# Reading a nanobody's interface with ribosomal protein bS20

The starting design is a 123-residue nanobody (VHH) that lies against a helical patch and the C-terminal tail of its target, small ribosomal subunit protein bS20 from Actinomycetota. All structures and outcomes here come from computation, with none measured in the laboratory.

Target: MPSCSTCVTFSWFRTITSKRSFKVPAPSKRDKQSARTHELNKPVRTRLRNISKNFYKAIESGDTERATQLRDDAQKAYDKAASKGIIHPNKASRKTSRLDKALAGTGSEA

Starting nanobody: QVQLQESGGGLVQPGGSLRLSCAASGDFSKLIAVGWYRQAPGHQRELVAVKRSVYPDRYTESVKGRFTISRDNARKMVYLQMNSLKPEDTAVYYCNARRFSYDDGHPTYYDYWGQGTQVTVSS

Backbone model:
Amino acid sequence: MPSCSTCVTFSWFRTITSKRSFKVPAPSKRDKQSARTHELNKPVRTRLRNISKNFYKAIESGDTERATQLRDDAQKAYDKAASKGIIHPNKASRKTSRLDKALAGTGSEA
Amino acid sequence: QVQLQESGGGLVQPGGSLRLSCAASGDFSKLIAVGWYRQAPGHQRELVAVKRSVYPDRYTESVKGRFTISRDNARKMVYLQMNSLKPEDTAVYYCNARRFSYDDGHPTYYDYWGQGTQVTVSS
Repeated sequence: MPSCSTCVTFSWFRTITSKRSFKVPAPSKRDKQSARTHELNKPVRTRLRNISKNFYKAIESGDTERATQLRDDAQKAYDKAASKGIIHPNKASRKTSRLDKALAGTGSEA
Repeated sequence: QVQLQESGGGLVQPGGSLRLSCAASGDFSKLIAVGWYRQAPGHQRELVAVKRSVYPDRYTESVKGRFTISRDNARKMVYLQMNSLKPEDTAVYYCNARRFSYDDGHPTYYDYWGQGTQVTVSS
């Protein structure tokens, strides 16, 4: 069904004249594209999670030099993902701010 | 775990100098911040100085230019050099250290405190 989704739904009913059948419409183009987009973005989201995890583990072990490098890497990855629309720019900013707070030792009380 | 022990307090005349020391045992390399707090009788404990791993040292306004915090990782020591002491600096001084932990995606901070050392500035 390569036609536009609106035309397909309405036209299809108008052209069936001899006998009414119960056809379930195929998933919309938007539904298929949404699923494809989610699958393509999953490796990026996993990479973002791993970079941030490694950063916090470096902080936990006291390796501030590595943590500083990982903070910069994470910010670049967040900003790139935001520019691609994979994450919202506000989420990228919030995550970078949390990394900076951890480096500064100014987080929420345990 | 980290244990902290202060030393170097005492009685000093106004205008004098004193150096506080804080010996740490345990996982010193995991401390993301070290600092000094003080508490005078009838007052709340207040920040004096904090040294953070990747940020400039921070001092309360009343001690800027007079006090200097330093950290010796090899000796596991934190110091507070106090110059030009005033009677208002009279207090119990506490060493503080903060460790970071990452639990299931949640950063958690742990503070460790020494027992304190008395500084008295009087004529």

Numbering runs sequentially along each chain, without an antibody scheme. The nanobody's CDR1 meets target S61 and G105, while CDR2 reaches target T64, D100, L103 and A104. CDR3 covers the helix bearing target K53, Y56, I59 and E60, and extends to the tail from G105 to A110.

Mutations are always in the nanobody. Each mutant is made from, and compared with, the reference: the best design so far.

## 1. S101D

S101 in CDR3 hydrogen-bonds to target E60. Does S101D favour predicted binding or disfavour it?

It disfavours it. The mutant cannot be placed reliably on the target, but repulsion between aspartate and the negative E60 is a likely cause.

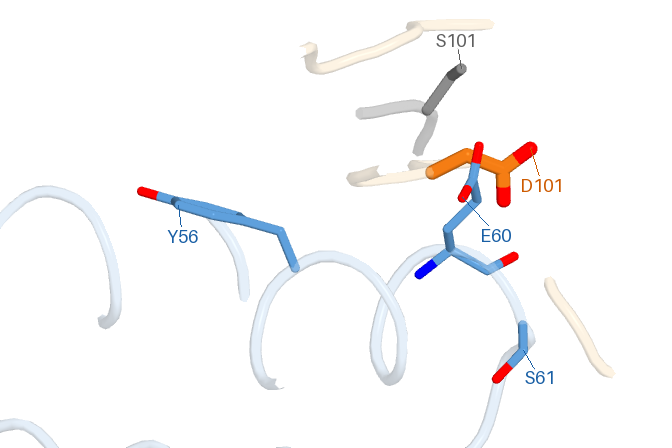
S101D overlaid on the reference pose near target Y56, E60 and S61, with the old side chain gray, the new one orange and target residues blue. Here and below, any dashes link polar atoms that lie close in one sampled model; the text goes by what most predictions agree on, which may be fewer bonds.

## 2. F100L

F100 in CDR3 rests against target Y56, I59 and E60. Is the nanobody predicted to bind worse after F100L?

No, it is predicted to bind better, and F100L enters the reference. Leucine keeps Y56 and I59 but leaves E60, while nanobody V54 gains contact with target T64. A smaller hydrophobic side chain may let the loops settle more comfortably.

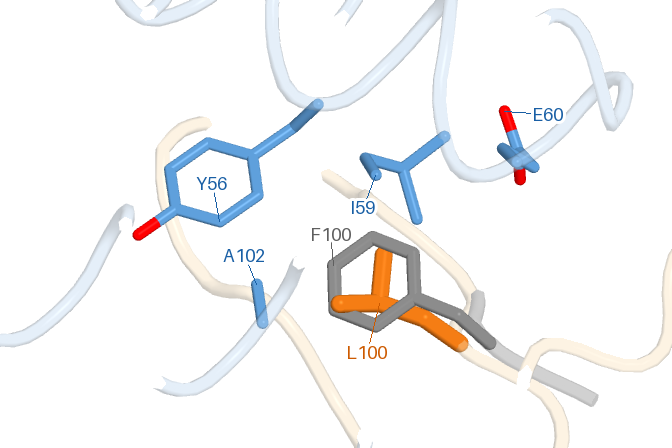
F100L beside target Y56, I59, E60 and A102.

## 3. Y55R

Y55 in CDR2 lies against target A104. How would you characterise the effect of Y55R?

Unfavourable: predicted binding suffers. No dependable pose emerges, though a flexible, charged side chain is plausibly a poor replacement for a ring covering alanine's methyl group.

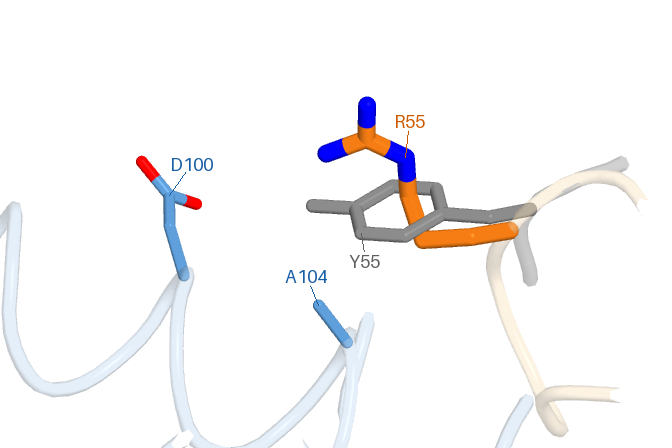
Y55R overlaid on the reference pose near target D100 and A104.

## 4. Y55N + T108G

Y55 touches target A104, while T108 in CDR3 has no consistent partner in the reference. Is the Y55N + T108G version a better binder?

No, it is predicted to be a far poorer one, and its placement is uncertain. Asparagine offers less nonpolar surface and glycine may loosen CDR3, but their effects cannot be separated.

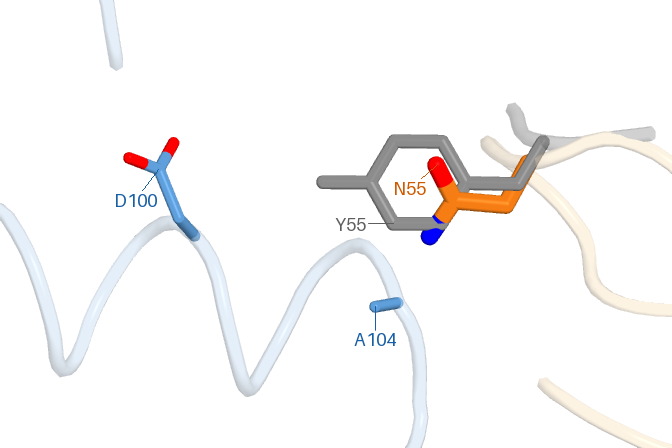
Y55N overlaid on the reference pose near target D100 and A104.

## 5. K30N

K30 in CDR1 leans on target S61. Does K30N help or hinder binding?

It hinders it, by prediction. Asparagine only grazes target I59, E60 and G62, although nanobody L100 gains target A102. Lysine's reach, or its positive charge near E60, may be what is missed.

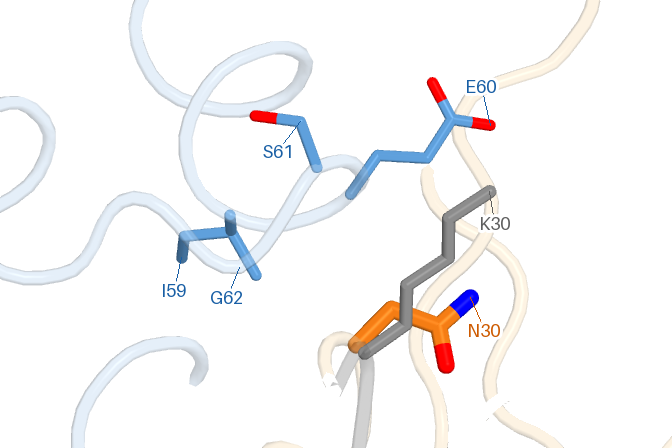
K30N beside target I59, E60, S61 and G62.

## 6. K30Y

The reference retains K30 against target S61. Does K30Y leave it a worse binder?

Yes, predicted binding is far worse, with no trustworthy pose. Since both asparagine and tyrosine fall short, this site probably suits a long, flexible, positive side chain.

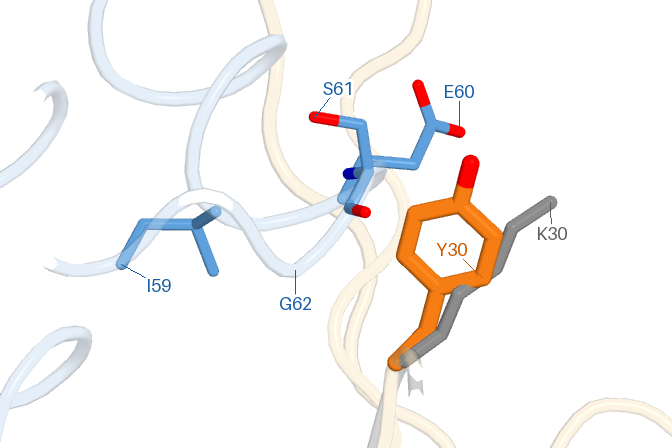
K30Y overlaid on the reference pose near target I59, E60, S61 and G62.

## 7. R98H

R98 in CDR3 touches target G105 and hydrogen-bonds to the backbone of both G105 and G107. What is the effect of R98H?

Strongly unfavourable: predicted binding suffers greatly, and the arrangement of the complex is unresolved. Histidine probably lacks the length and the multiple hydrogen-bond donors with which arginine holds the tail.

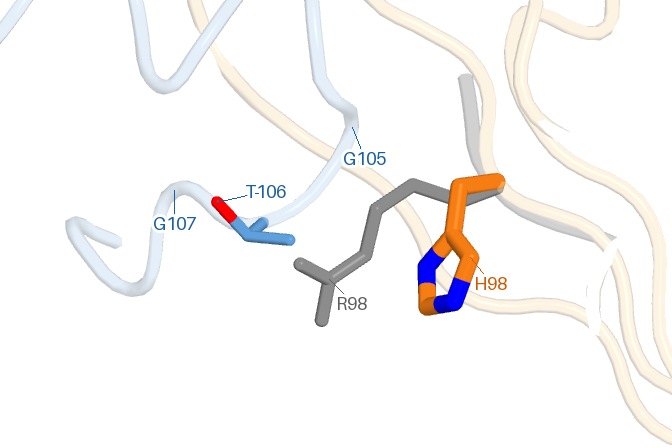
R98H overlaid on the reference pose near target G105, T106 and G107.

## 8. R98E

R98 still bonds to the backbone of target G105 and G107. Does the R98E version outperform the reference?

No, it is expected to bind far more poorly, and it cannot be positioned with confidence. Glutamate cannot donate hydrogen bonds to backbone carbonyls, which again suggests that arginine's donors matter.

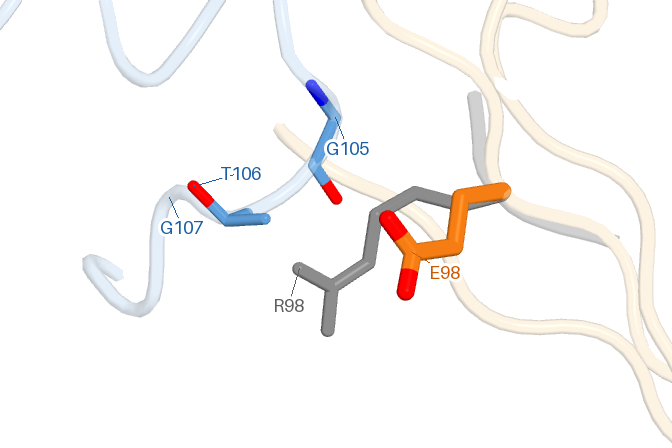
R98E overlaid on the reference pose near target G105, T106 and G107.

## 9. S101R

S101 makes its hydrogen bond to target E60. Does S101R favour binding or disfavour it?

It favours predicted binding, and S101R is carried forward. Arginine only brushes E60, so direct contact does not explain the gain. Longer-range attraction to the glutamate would fit both this result and the setback with aspartate.

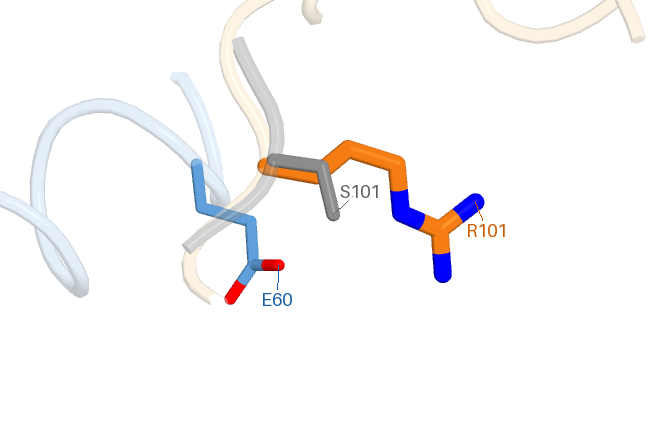
S101R beside target E60.

## 10. R101H

R101 makes only slight contact with target E60. Is the nanobody a worse binder after R101H?

Yes, it is modelled to bind worse, even though histidine forms a hydrogen bond to E60. Histidine is mostly uncharged at neutral pH, so positive charge seems more valuable here than that bond.

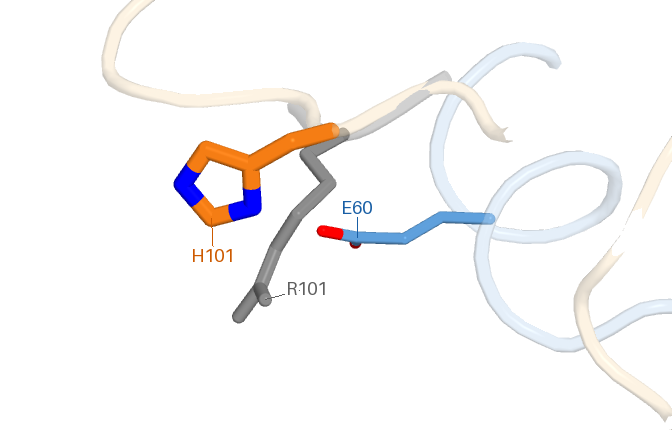
R101H beside target E60.

## 11. Y102W

Y102 in CDR3 lies across target K53, Y56 and K57, and its backbone hydrogen-bonds to E60. How does Y102W affect binding?

The effect is neutral: predicted binding is essentially unaltered, so tyrosine stays. Tryptophan keeps all the same contacts. Either ring apparently covers the target's tyrosine and lysine stems adequately.

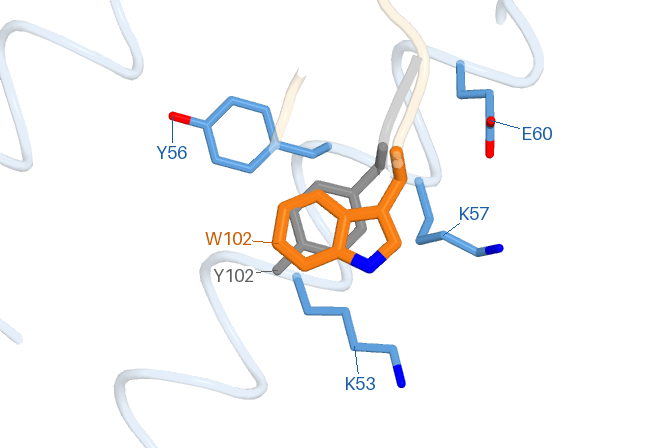
Y102W beside target K53, Y56, K57 and E60.

## 12. R98L + Y102L

R98 touches target G105 and bonds to its backbone. Y102 covers target K53, Y56 and K57, with a backbone bond to E60. Is R98L + Y102L an improvement?

No, it is a far poorer binder by prediction, with no reliable placement. Losing arginine's donors could be enough, given the other position 98 mutants, so the cost of Y102L itself is unknown.

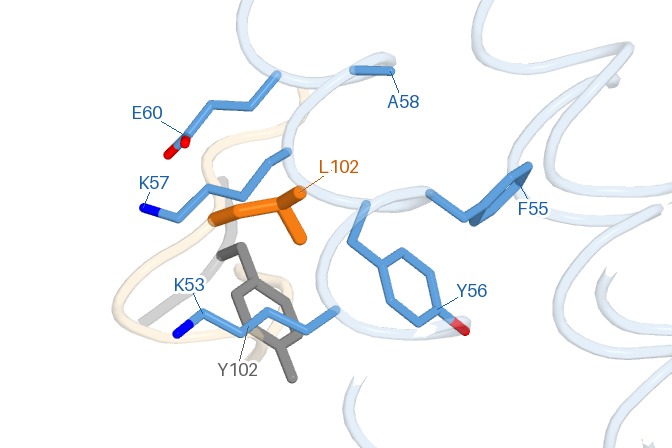
Y102L overlaid on the reference pose near target K53, F55, Y56, K57, A58 and E60.

## 13. Y109W

In the current reference, Y109 in CDR3 contacts target A102. Does Y109W help or hinder?

It helps predicted binding, and Y109W joins the reference. Tryptophan keeps A102 and adds target G105, G107 and S108, while nanobody I32 gains target I59. The broad ring probably suits these small residues, which leave the tail's backbone accessible.

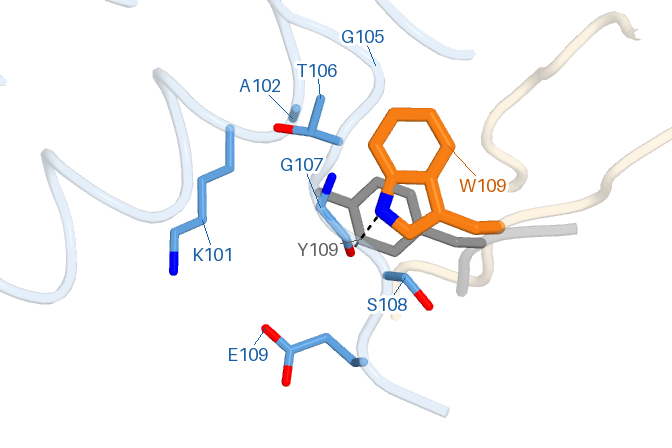
Y109W beside target K101, A102 and the tail from G105 to E109.

## 14. L100I

L100 nestles against target Y56 and I59. Does L100I make the nanobody a worse binder?

Yes, predicted binding is worse. Isoleucine keeps I59 but trades Y56 for A102, and nanobody W109 exchanges target S108 for K101. With phenylalanine also below leucine, shape seems to matter here as well as hydrophobicity.

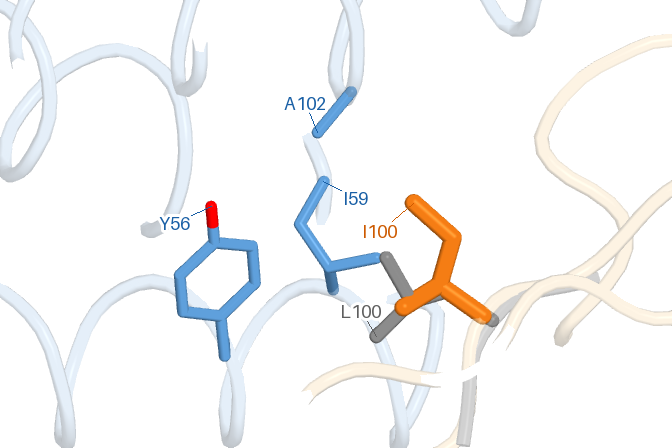
L100I beside target Y56, I59 and A102.

## 15. S29V

S29 in CDR1 just skims target G62. How would you describe the effect of S29V?

Neutral: computed binding is about the same, and serine is kept. Valine touches target S61 and G62 only lightly, probably too near the interface's edge to contribute much.

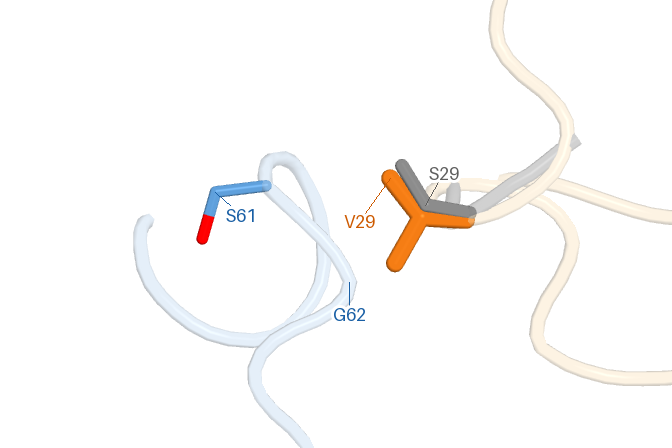
S29V beside target S61 and G62.

## 16. S53L + Y55F

In CDR2, S53 contacts target T64, while Y55 now covers target L103 and A104 and hydrogen-bonds to the backbone of D100. Is the S53L + Y55F version the better binder?

No, it is predicted to be poorer. Leucine still meets T64 and phenylalanine still covers L103 and A104, but the D100 bond goes with tyrosine's hydroxyl. That loss or the extra bulk at position 53 could be responsible.

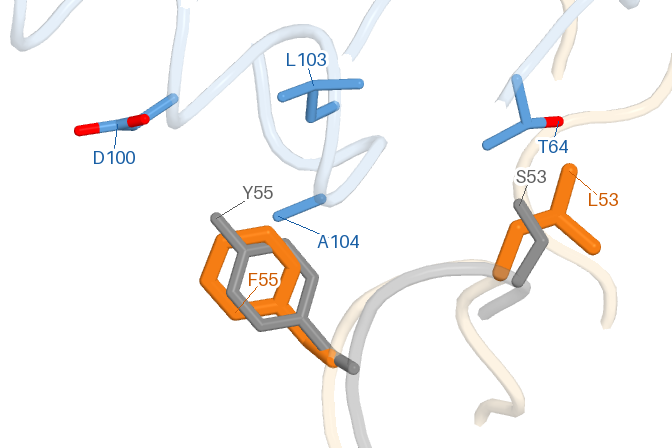
S53L + Y55F beside target T64, D100, L103 and A104.

## 17. A33V + D103S

A33 in CDR1 grazes target G105, and D103 in CDR3 has no lasting target contact. Does A33V + D103S favour binding or disfavour it?

The pair favours predicted binding, and both mutations are carried forward. Valine lightly touches target A104 and G105, and serine stays clear of the target. Elsewhere, nanobody L100 gains target E60 and nanobody D111 gains target E109. A subtle loop shift or the removal of a negative charge may help, but neither mutation can be credited alone.

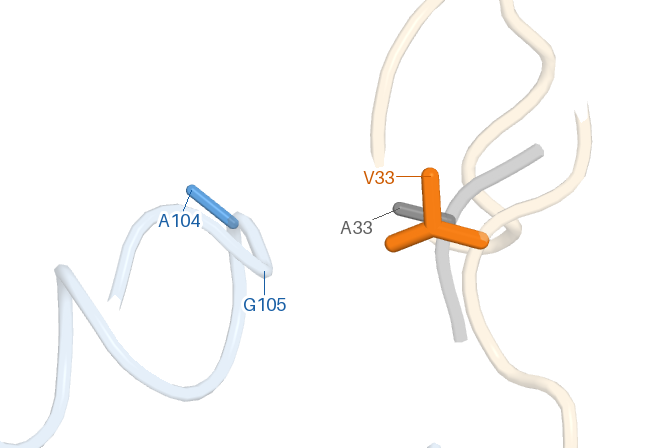
A33V beside target A104 and G105.

## 18. W109N + D111E

W109 spans target A102, G105, G107 and S108, and D111 in CDR3 sits against the similarly charged target E109. Is the nanobody worse after W109N + D111E?

No, it is predicted to bind about the same, so the reference stands. Asparagine contacts target G107 and S108 and hydrogen-bonds to their backbone, while its own backbone pairs with that of S108 and A110. E111 has no regular partner. Nanobody R98 loses its bond to target G107, and L100 loses target E60. New hydrogen bonds and less charge repulsion may offset these losses and the missing ring.

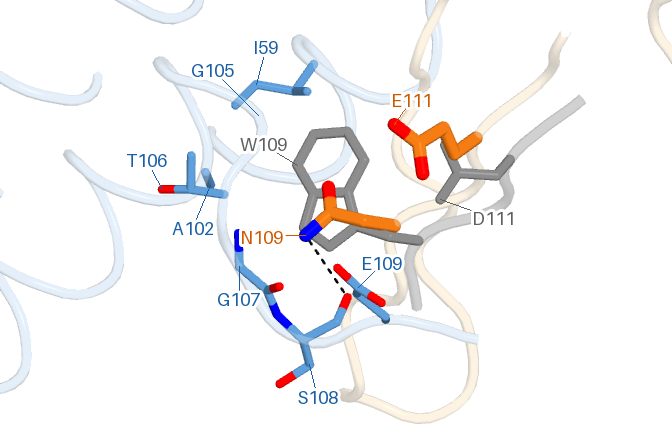
W109N + D111E beside target I59, A102 and the tail from G105 to E109.

## 19. S53F + Y102N

S53 now hydrogen-bonds to target T64. Y102 covers target K53, Y56 and K57 and bonds to E60 through its backbone. What is the effect of S53F + Y102N?

Strongly unfavourable: predicted binding drops a long way. Phenylalanine touches T64 without a hydrogen bond, and asparagine retains only the backbone bond to E60. Nanobody R98 also loses its bond to target G107, and D111 its contact with target E109. Lost aromatic cover is a plausible cause, though S53F may share the blame.

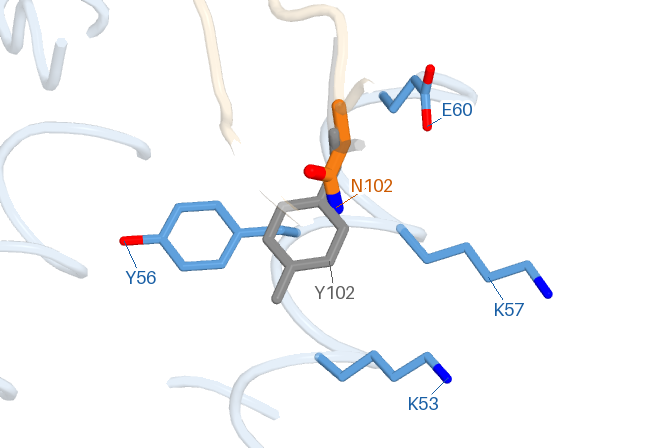
Y102N beside target K53, Y56, K57 and E60.

## What this target wants from a binder

The best design is mutant 17, which carries A33V + F100L + S101R + D103S + Y109W. It is predicted to bind far better than the start, and its modelled interface is moderately confident.

Final nanobody: QVQLQESGGGLVQPGGSLRLSCAASGDFSKLIVVGWYRQAPGHQRELVAVKRSVYPDRYTESVKGRFTISRDNARKMVYLQMNSLKPEDTAVYYCNARRLRYSDGHPTWYDYWGQGTQVTVSS

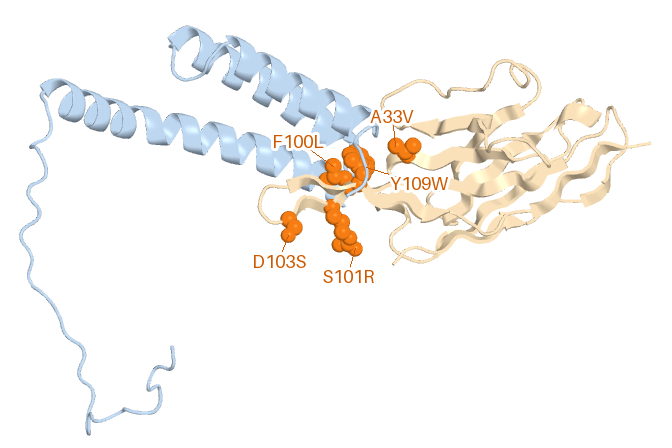
The final complex, with the target pale blue, the nanobody pale orange and side chains that differ from the start as orange spheres.

Along the target helix, the predictions favour leucine at nanobody position 100, against Y56 and I59, over phenylalanine or isoleucine. They favour positive arginine at 101 near target E60, and accept either tyrosine or tryptophan at 102, across target K53, Y56 and K57.

At the target's tail, they favour arginine at 98 to hydrogen-bond to the backbone. Tryptophan improves on tyrosine at 109, although asparagine paired with D111E does about as well through hydrogen bonds.

In the other loops, they favour lysine at 30 against target S61 and tyrosine at 55 over target L103 and A104. Serine at 53 is the safer choice beside target T64, though larger residues appear only in double mutants. V33 and S103 are supported only as a pair.

The predictions argue against replacing R98, K30 or Y55, placing an acid at 101, or combining a bulky residue at 53 with the loss of the ring at 102.